# Tuning a nanobody against a Sphingomonas helix-turn-helix protein

An arginine, long and positively charged, sits on a helix of the target, a helix-turn-helix domain-containing protein from Sphingomonas. Around it lie more arginines, small nonpolar residues and a glycine loop. The binder was a nanobody (VHH). All structures and binding effects here were predicted by computer, not measured at the bench.

Target sequence: MDSNLTMLAALELAVRRIGGQSATARCRGVSQPTVHNWLRKAKKCPPEHVLGMEAASEVSRHDLRPDLYPREDATPTPAAPPLIEQARS

Starting nanobody: DVQLVESGGGLVQPGGSLRLSCAASGDLSGILVLGWYRQAPGKQRELVATINDEDETYYADSVKGRFTISRDNAKNTVYLQMNSLRPEDTAVYYCNALKLIGRYDVKNYWGQGTLVTVSS

Predicted starting complex, target first:
Amino acid sequence: MDSNLTMLAALELAVRRIGGQSATARCRGVSQPTVHNWLRKAKKCPPEHVLGMEAASEVSRHDLRPDLYPREDATPTPAAPPLIEQARS
Amino acid sequence: DVQLVESGGGLVQPGGSLRLSCAASGDLSGILVLGWYRQAPGKQRELVATINDEDETYYADSVKGRFTISRDNAKNTVYLQMNSLRPEDTAVYYCNALKLIGRYDVKNYWGQGTLVTVSS
Repeated sequence: MDSNLTMLAALELAVRRIGGQSATARCRGVSQPTVHNWLRKAKKCPPEHVLGMEAASEVSRHDLRPDLYPREDATPTPAAPPLIEQARS
Repeated sequence: DVQLVESGGGLVQPGGSLRLSCAASGDLSGILVLGWYRQAPGKQRELVATINDEDETYYADSVKGRFTISRDNAKNTVYLQMNSLRPEDTAVYYCNALKLIGRYDVKNYWGQGTLVTVSS
């Protein structure tokens, strides 16, 4: 069973797959201290870097930032009406 | 483009050793990191080890101390020395290259894999 990834755990995995903080910095065109701050202060991937980090690391945008890229499960559930349910409350 | 060809897989007894090789060819400019991944049957592909263009290495905890990644830039080859092999190391091992292909665009390249079986 896959463990649940937090945004920080997903970012940590992505950085490792890219080859470390310095390699990540080069890949994203930022300084290495900036990548360090993603890990230590923000504890999540910045929005503008999510897609680039996904492309580089193959860590899904849905794991990096599920708040920005919610995963849609194609399983047939009645979840399609949640927008309607939100409007009722 | 980049082509990666793995070799060195095979059957080995527990406690044994194997050395995997990954020969890279094509346009190798812009490669940021080379790595080894593995996928056991019924499991997701997992990172094993990486080496970047500054020779910094990373190892998964499950292999740290037993596996060593290295490279020979003259031969455009990356190696994975696997010692003290265990049955749980049984998997198809894939070579991976991450290449910078534009200002900030990247592409992953994958080999076809080499099977490692650790069994008594």

That arginine is target R26. Numbering is sequential along each chain, without an antibody numbering scheme. Each design mutated the parent, meaning the best nanobody so far. The starting nanobody could not be placed reliably on the target, so its contacts were unknown.

## Design 1: D53N

D53N neutralized a CDR2 aspartate with no known partner. Predicted affinity decreased. The binding mode remained uncertain, so contacts offered no explanation.

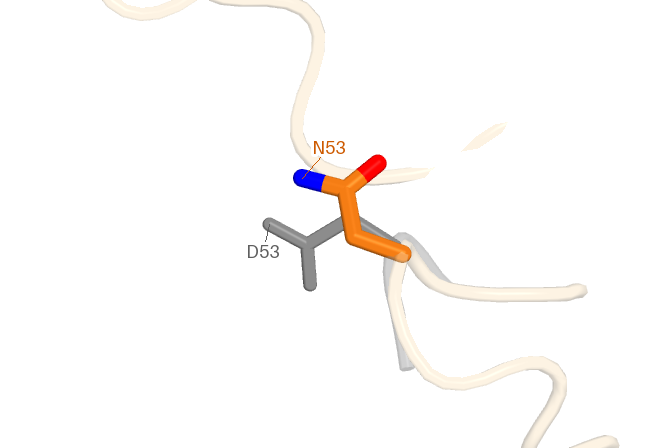
D53N, with no target residue near enough to draw; close-ups show old side chains in gray, new ones in orange and target residues in blue. In every panel, a dashed line is a polar contact in that particular model; some don't hold up in repeat predictions, and the text doesn't count them.

## Design 2: T50F

T50F replaced a small CDR2 threonine with an aromatic ring. This was predicted to be harmful. Neither version docked convincingly, leaving the cause open.

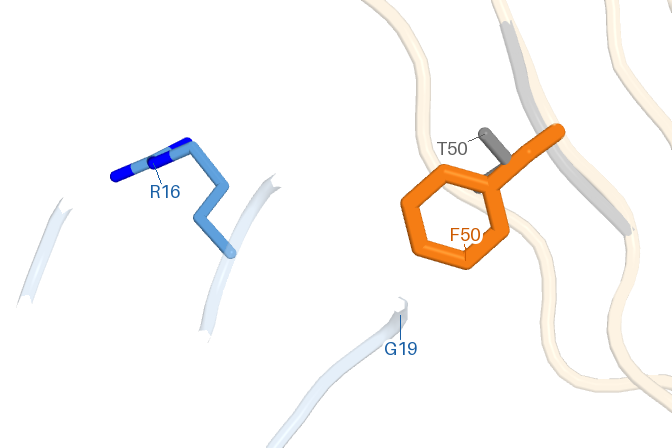
T50F with target R16 and G19.

## Design 3: L32F/D53T

L32F enlarged a CDR1 leucine, while D53T removed a CDR2 charge. The pair was expected to hurt. Without a dependable structure, neither mutation could be singled out.

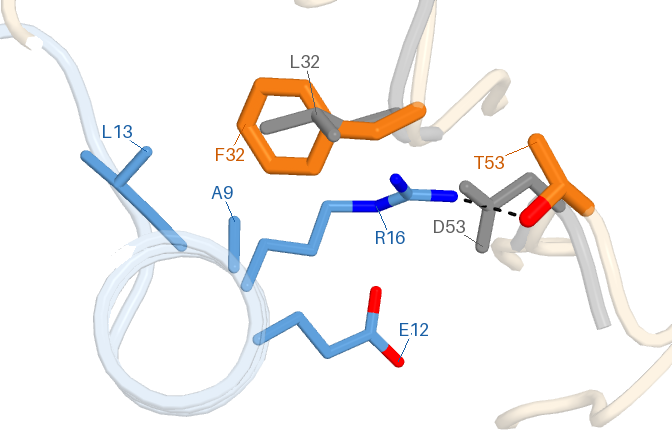
L32F/D53T with target A9, E12, L13 and R16.

## Design 4: N52I

N52I made a polar CDR2 position hydrophobic. Predicted affinity fell, again with no trustworthy contacts to interpret.

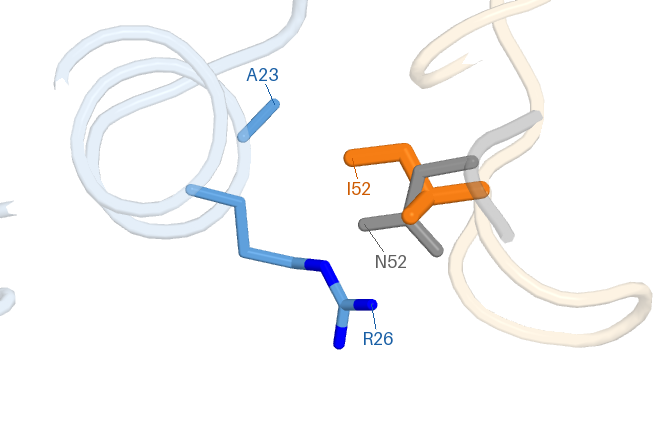
N52I with target A23 and R26.

## Design 5: V106T

V106T exchanged a methyl for a hydroxyl in CDR3, where the valine's contacts were unknown. The mutation was predicted to be helpful, and this design became the parent.

A credible complex emerged, with binder T106 against target A56. That contact alone did not explain the gain, since valine has nearly the same shape.

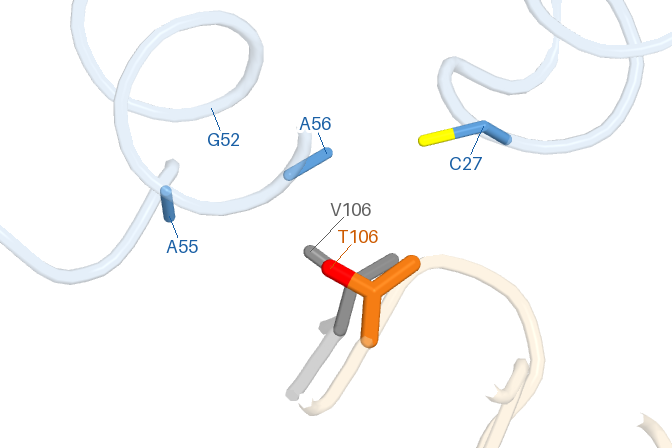
V106T with target C27, G52, A55 and A56.

## Design 6: V33Y/Y104M

Binder V33, in CDR1, rested against target I18 and G19, while binder Y104, in CDR3, lay against target R28 and G29. V33Y/Y104M added a ring at the first position and removed one at the second.

Predicted affinity dropped sharply, and the binding mode became uncertain. Tyrosine may have been too bulky for the valine's space, but the two mutations were not separated.

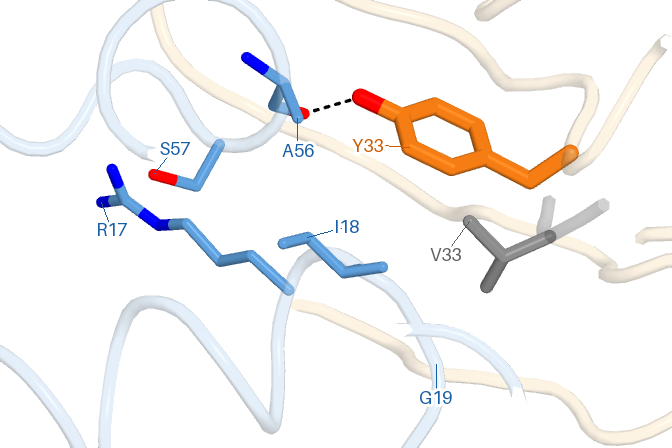
V33Y with target R17, I18, G19, A56 and S57.

## Design 7: D53G

In the parent, binder D53 formed a salt bridge with target R26. D53G deleted that side chain. This was predicted to be very harmful, and the nanobody no longer docked reliably. Losing the charge pair was a likely cause, perhaps compounded by glycine loosening CDR2.

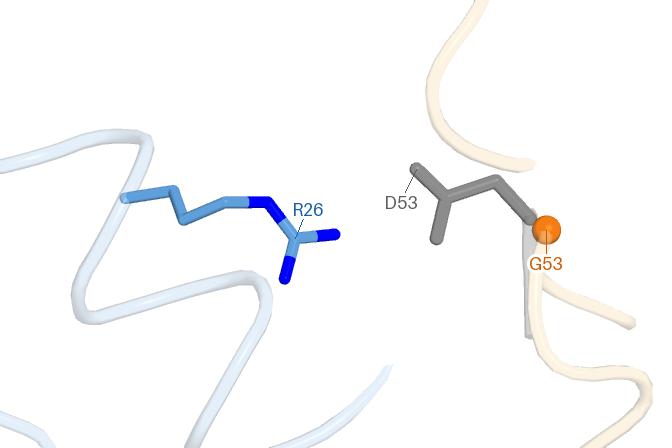
D53G with target R26.

## Design 8: Y58Q

Binder Y58, in CDR2, leaned on target R16 and hydrogen-bonded to it. Y58Q substituted a slimmer, more flexible polar side chain. Predicted affinity increased, and the mutation was carried forward.

The glutamine gave up the hydrogen bond but touched target R16, G19 and G20. Binder T50 also gained a hydrogen bond to the backbone of target R16 and contact with target R17. Removing the ring may have let CDR2 settle closer.

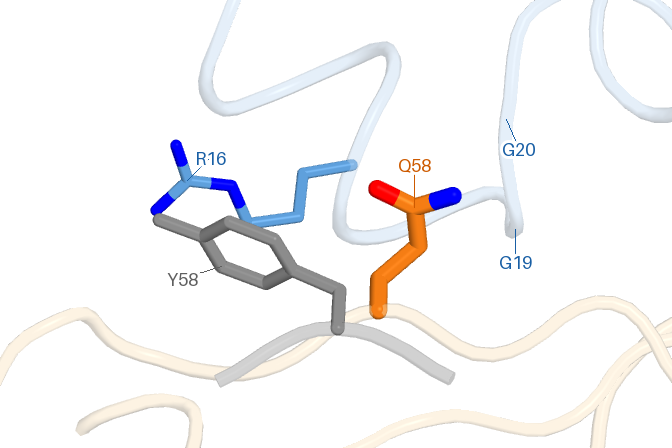
Y58Q with target R16, G19 and G20.

## Design 9: E54H

Binder E54, in CDR2, hydrogen-bonded to target S22 and lay along target R26, forming a salt bridge with it. E54H replaced this acid with an imidazole ring.

The change was expected to hurt badly, and no reliable complex remained. Histidine lacks the negative charge that probably suited the arginine.

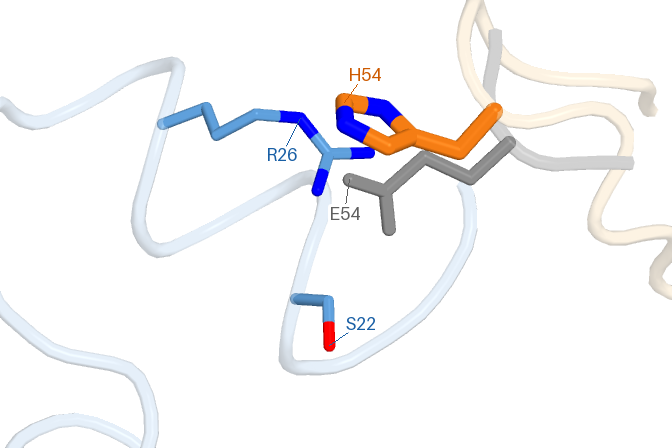
E54H with target S22 and R26.

## Design 10: T50N

Binder T50 touched target R17 and hydrogen-bonded to the backbone of target R16. T50N swapped its hydroxyl-bearing side chain for an amide. Predicted affinity rose substantially, making this the new parent.

The asparagine hydrogen-bonded to the backbones of both target R16 and R17, although binder V33 lost contact with target G19. An amide can engage two backbone groups at once, which plausibly explained the gain. The phenylalanine tried earlier offered no such bonds.

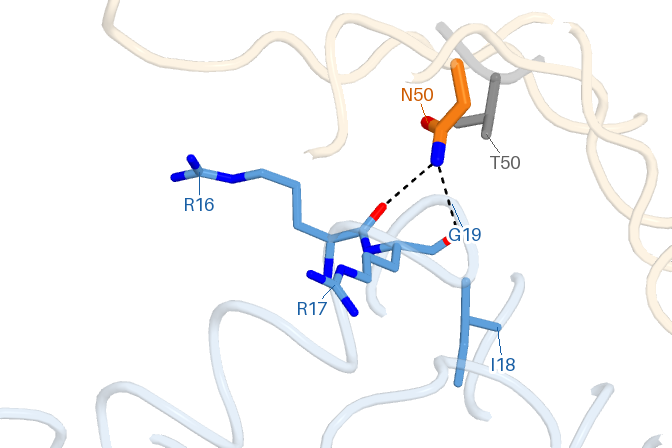
T50N with target R16, R17, I18 and G19.

## Design 11: Y104F

Binder Y104 touched target R28 and G29 and made a backbone hydrogen bond with R28. Y104F removed only its hydroxyl. The mutation was predicted to be harmless but brought no gain, so the parent stayed. Phenylalanine kept the same contacts, suggesting that the hydroxyl contributed little.

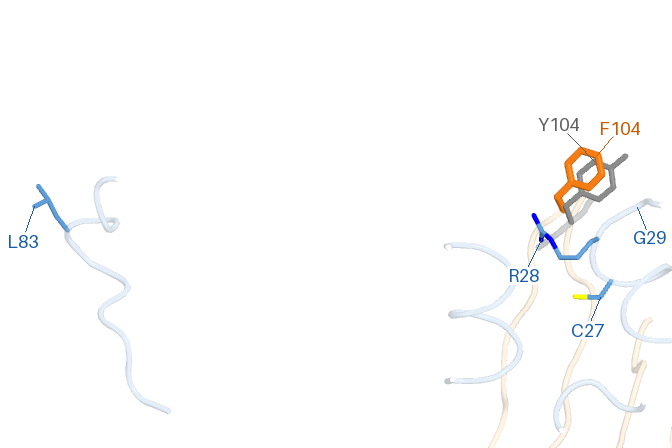
Y104F with target C27, R28, G29 and L83.

## Design 12: L100M/Y104G

In CDR3, binder L100 only grazed target C27, while binder Y104 lay against target R28 and G29. L100M/Y104G lengthened the first side chain and deleted the second. The combination was expected to help, and both mutations entered the parent.

The methionine settled against target C27. The glycine lost the ring's contacts but kept the backbone hydrogen bond to target R28. Better nonpolar packing or a more flexible loop could have been responsible, but neither mutation was tested alone.

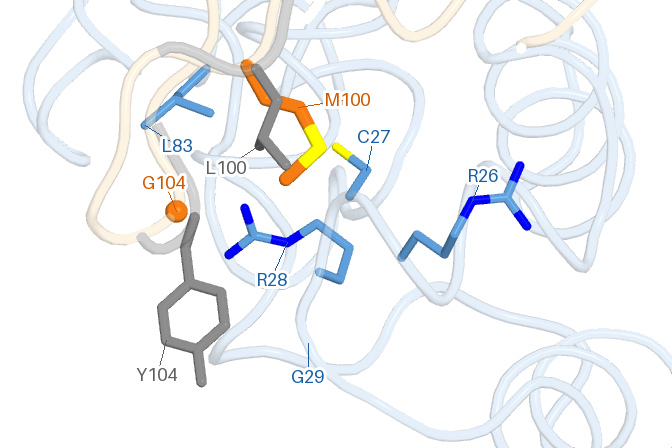
L100M/Y104G with target R26, C27, R28, G29 and L83.

## Design 13: L32E

Binder L32 covered target A23 and C27. L32E put an acid on this nonpolar patch beside target R26. Predicted affinity decreased.

The glutamate still touched target C27 and formed a salt bridge with R26, but it lost A23, and binder D53 lost its own bridge. The new acid apparently displaced an existing partner while sacrificing hydrophobic contact.

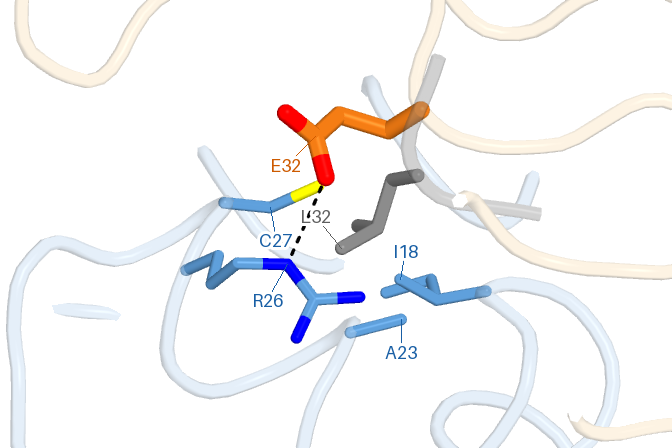
L32E with target I18, A23, R26 and C27.

## Design 14: N52T

Binder N52 hydrogen-bonded to the backbone of target G19 and touched target A23. N52T shortened its reach while keeping it polar. Predicted affinity was essentially unchanged, and the parent was retained.

The threonine touched both residues without the hydrogen bond. Binder L32 shifted from target A23 to R26, and binder E56 gained a salt bridge with R26. These gains and losses may have cancelled.

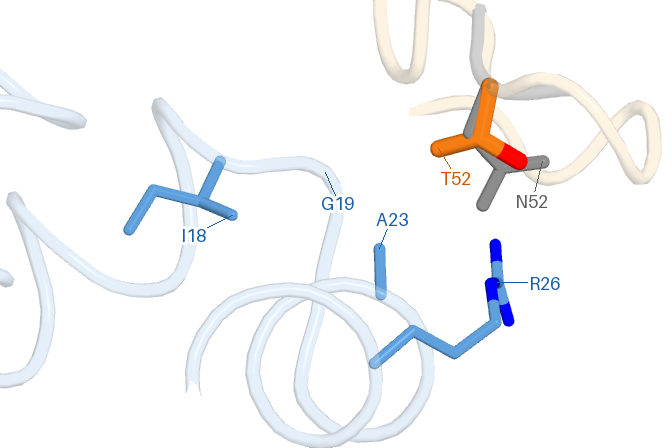
N52T with target I18, G19, A23 and R26.

## Design 15: D53T

D53T, this time alone, neutralized the binder aspartate paired with target R26. It was predicted to be harmful.

The salt bridge became a hydrogen bond. Binder E56 gained a hydrogen bond to target S22, but binder L32 and N52 left target A23, and binder E54 no longer lay along R26. As asparagine and glycine had also fared worse here, the negative charge probably mattered.

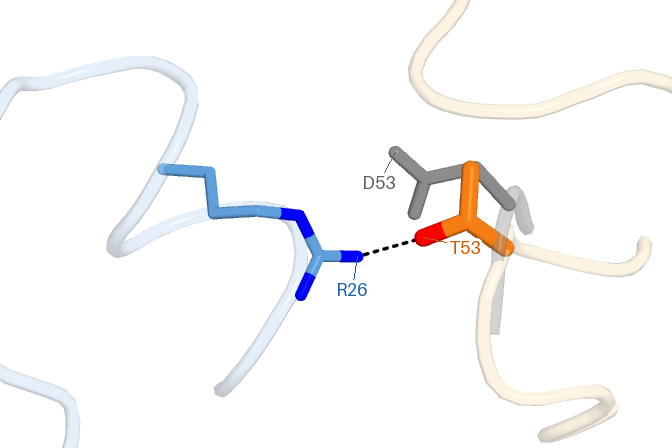
D53T with target R26.

## Design 16: D53L/L98R

Binder D53 paired with target R26, and binder L98, in CDR3, nestled against target I18 and A56. D53L/L98R made the charged position nonpolar and the nonpolar position charged.

Predicted affinity fell steeply, and the complex could not be modelled with confidence. A lost salt bridge and a charge forced onto a hydrophobic patch were both plausible causes, though L98R was never isolated.

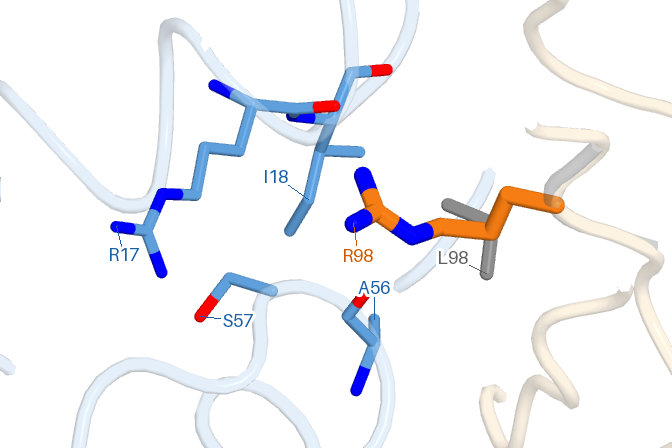
L98R with target R17, I18, A56 and S57.

## Design 17: N52D/N108L

Binder N52 touched target A23 and bonded to the backbone of target G19. Binder N108, in CDR3, hydrogen-bonded to the backbones of target A55 and A56. N52D/N108L replaced these amides with an acid and a hydrophobe. The pair was expected neither to help nor to hurt, and was not kept.

The aspartate formed a salt bridge with target R26, which binder L32 now also touched, and the new leucine met target E58. These contacts may have offset the lost backbone bonds.

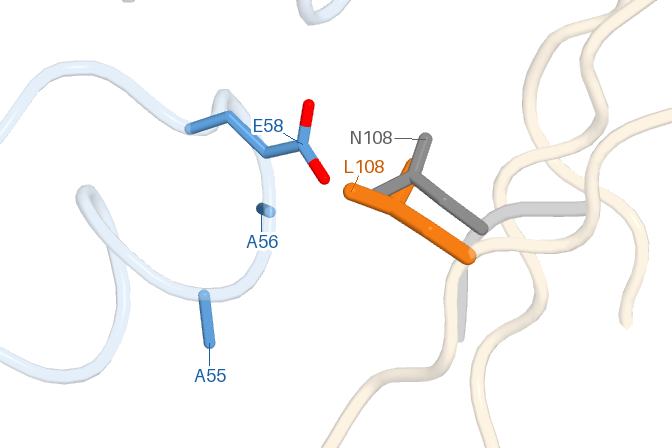
N108L with target A55, A56 and E58.

## Design 18: T106V

Binder T106 rested against target A56, and T106V restored the starting valine. Predicted affinity held steady, so the parent stayed.

The valine touched target A55 and A56. Threonine's earlier advantage therefore seemed to depend on the surrounding sequence, with either small branched residue now fitting.

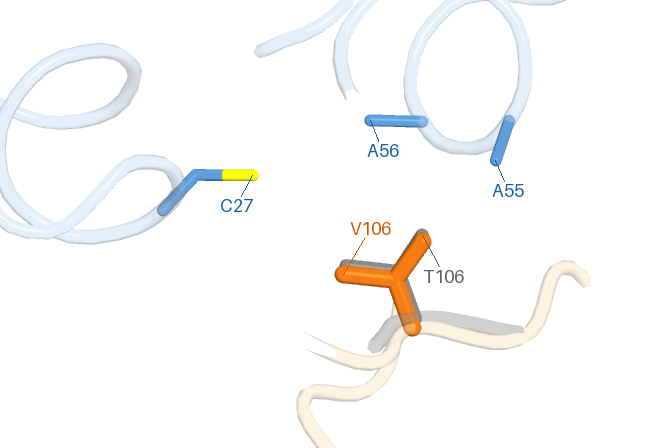
T106V with target C27, A55 and A56.

## What this target wants from a binder

The best nanobody was design 12, carrying T50N/Y58Q/L100M/Y104G/V106T. It had a confidently modelled interface and far higher predicted affinity than the start.

Final nanobody: DVQLVESGGGLVQPGGSLRLSCAASGDLSGILVLGWYRQAPGKQRELVANINDEDETQYADSVKGRFTISRDNAKNTVYLQMNSLRPEDTAVYYCNALKMIGRGDTKNYWGQGTLVTVSS

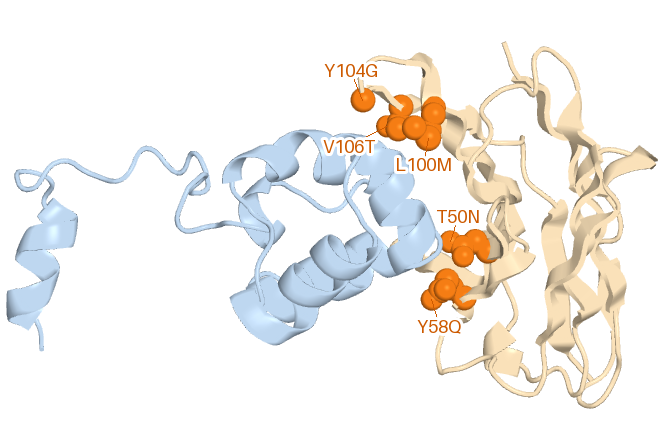
The final complex, with the target pale blue, the binder pale orange and side chains that differ from the start as orange spheres.

The predictions favored acids at binder positions 53 and 54, both paired with target R26. They also favored asparagine at binder position 50, bonding to the backbone of target R16 and R17, and glutamine over tyrosine at binder position 58, beside the glycine loop.

Nonpolar binder residues covered the nonpolar surface: L32 and M100 at target C27, V33 and L98 at target I18. In the binder framework, L47 touched target R16 and R17, and R45 paired with target E58, though neither was varied. Binder position 52 tolerated a small polar residue, position 104 kept its backbone bond without a ring, and position 106 ultimately accepted threonine or valine.

The predictions argued against removing either CDR2 acid at positions 53 and 54, or adding a competing one at position 32. Less certainly, they disfavored aromatic bulk at binder positions 33 and 50 and positive charge at position 98.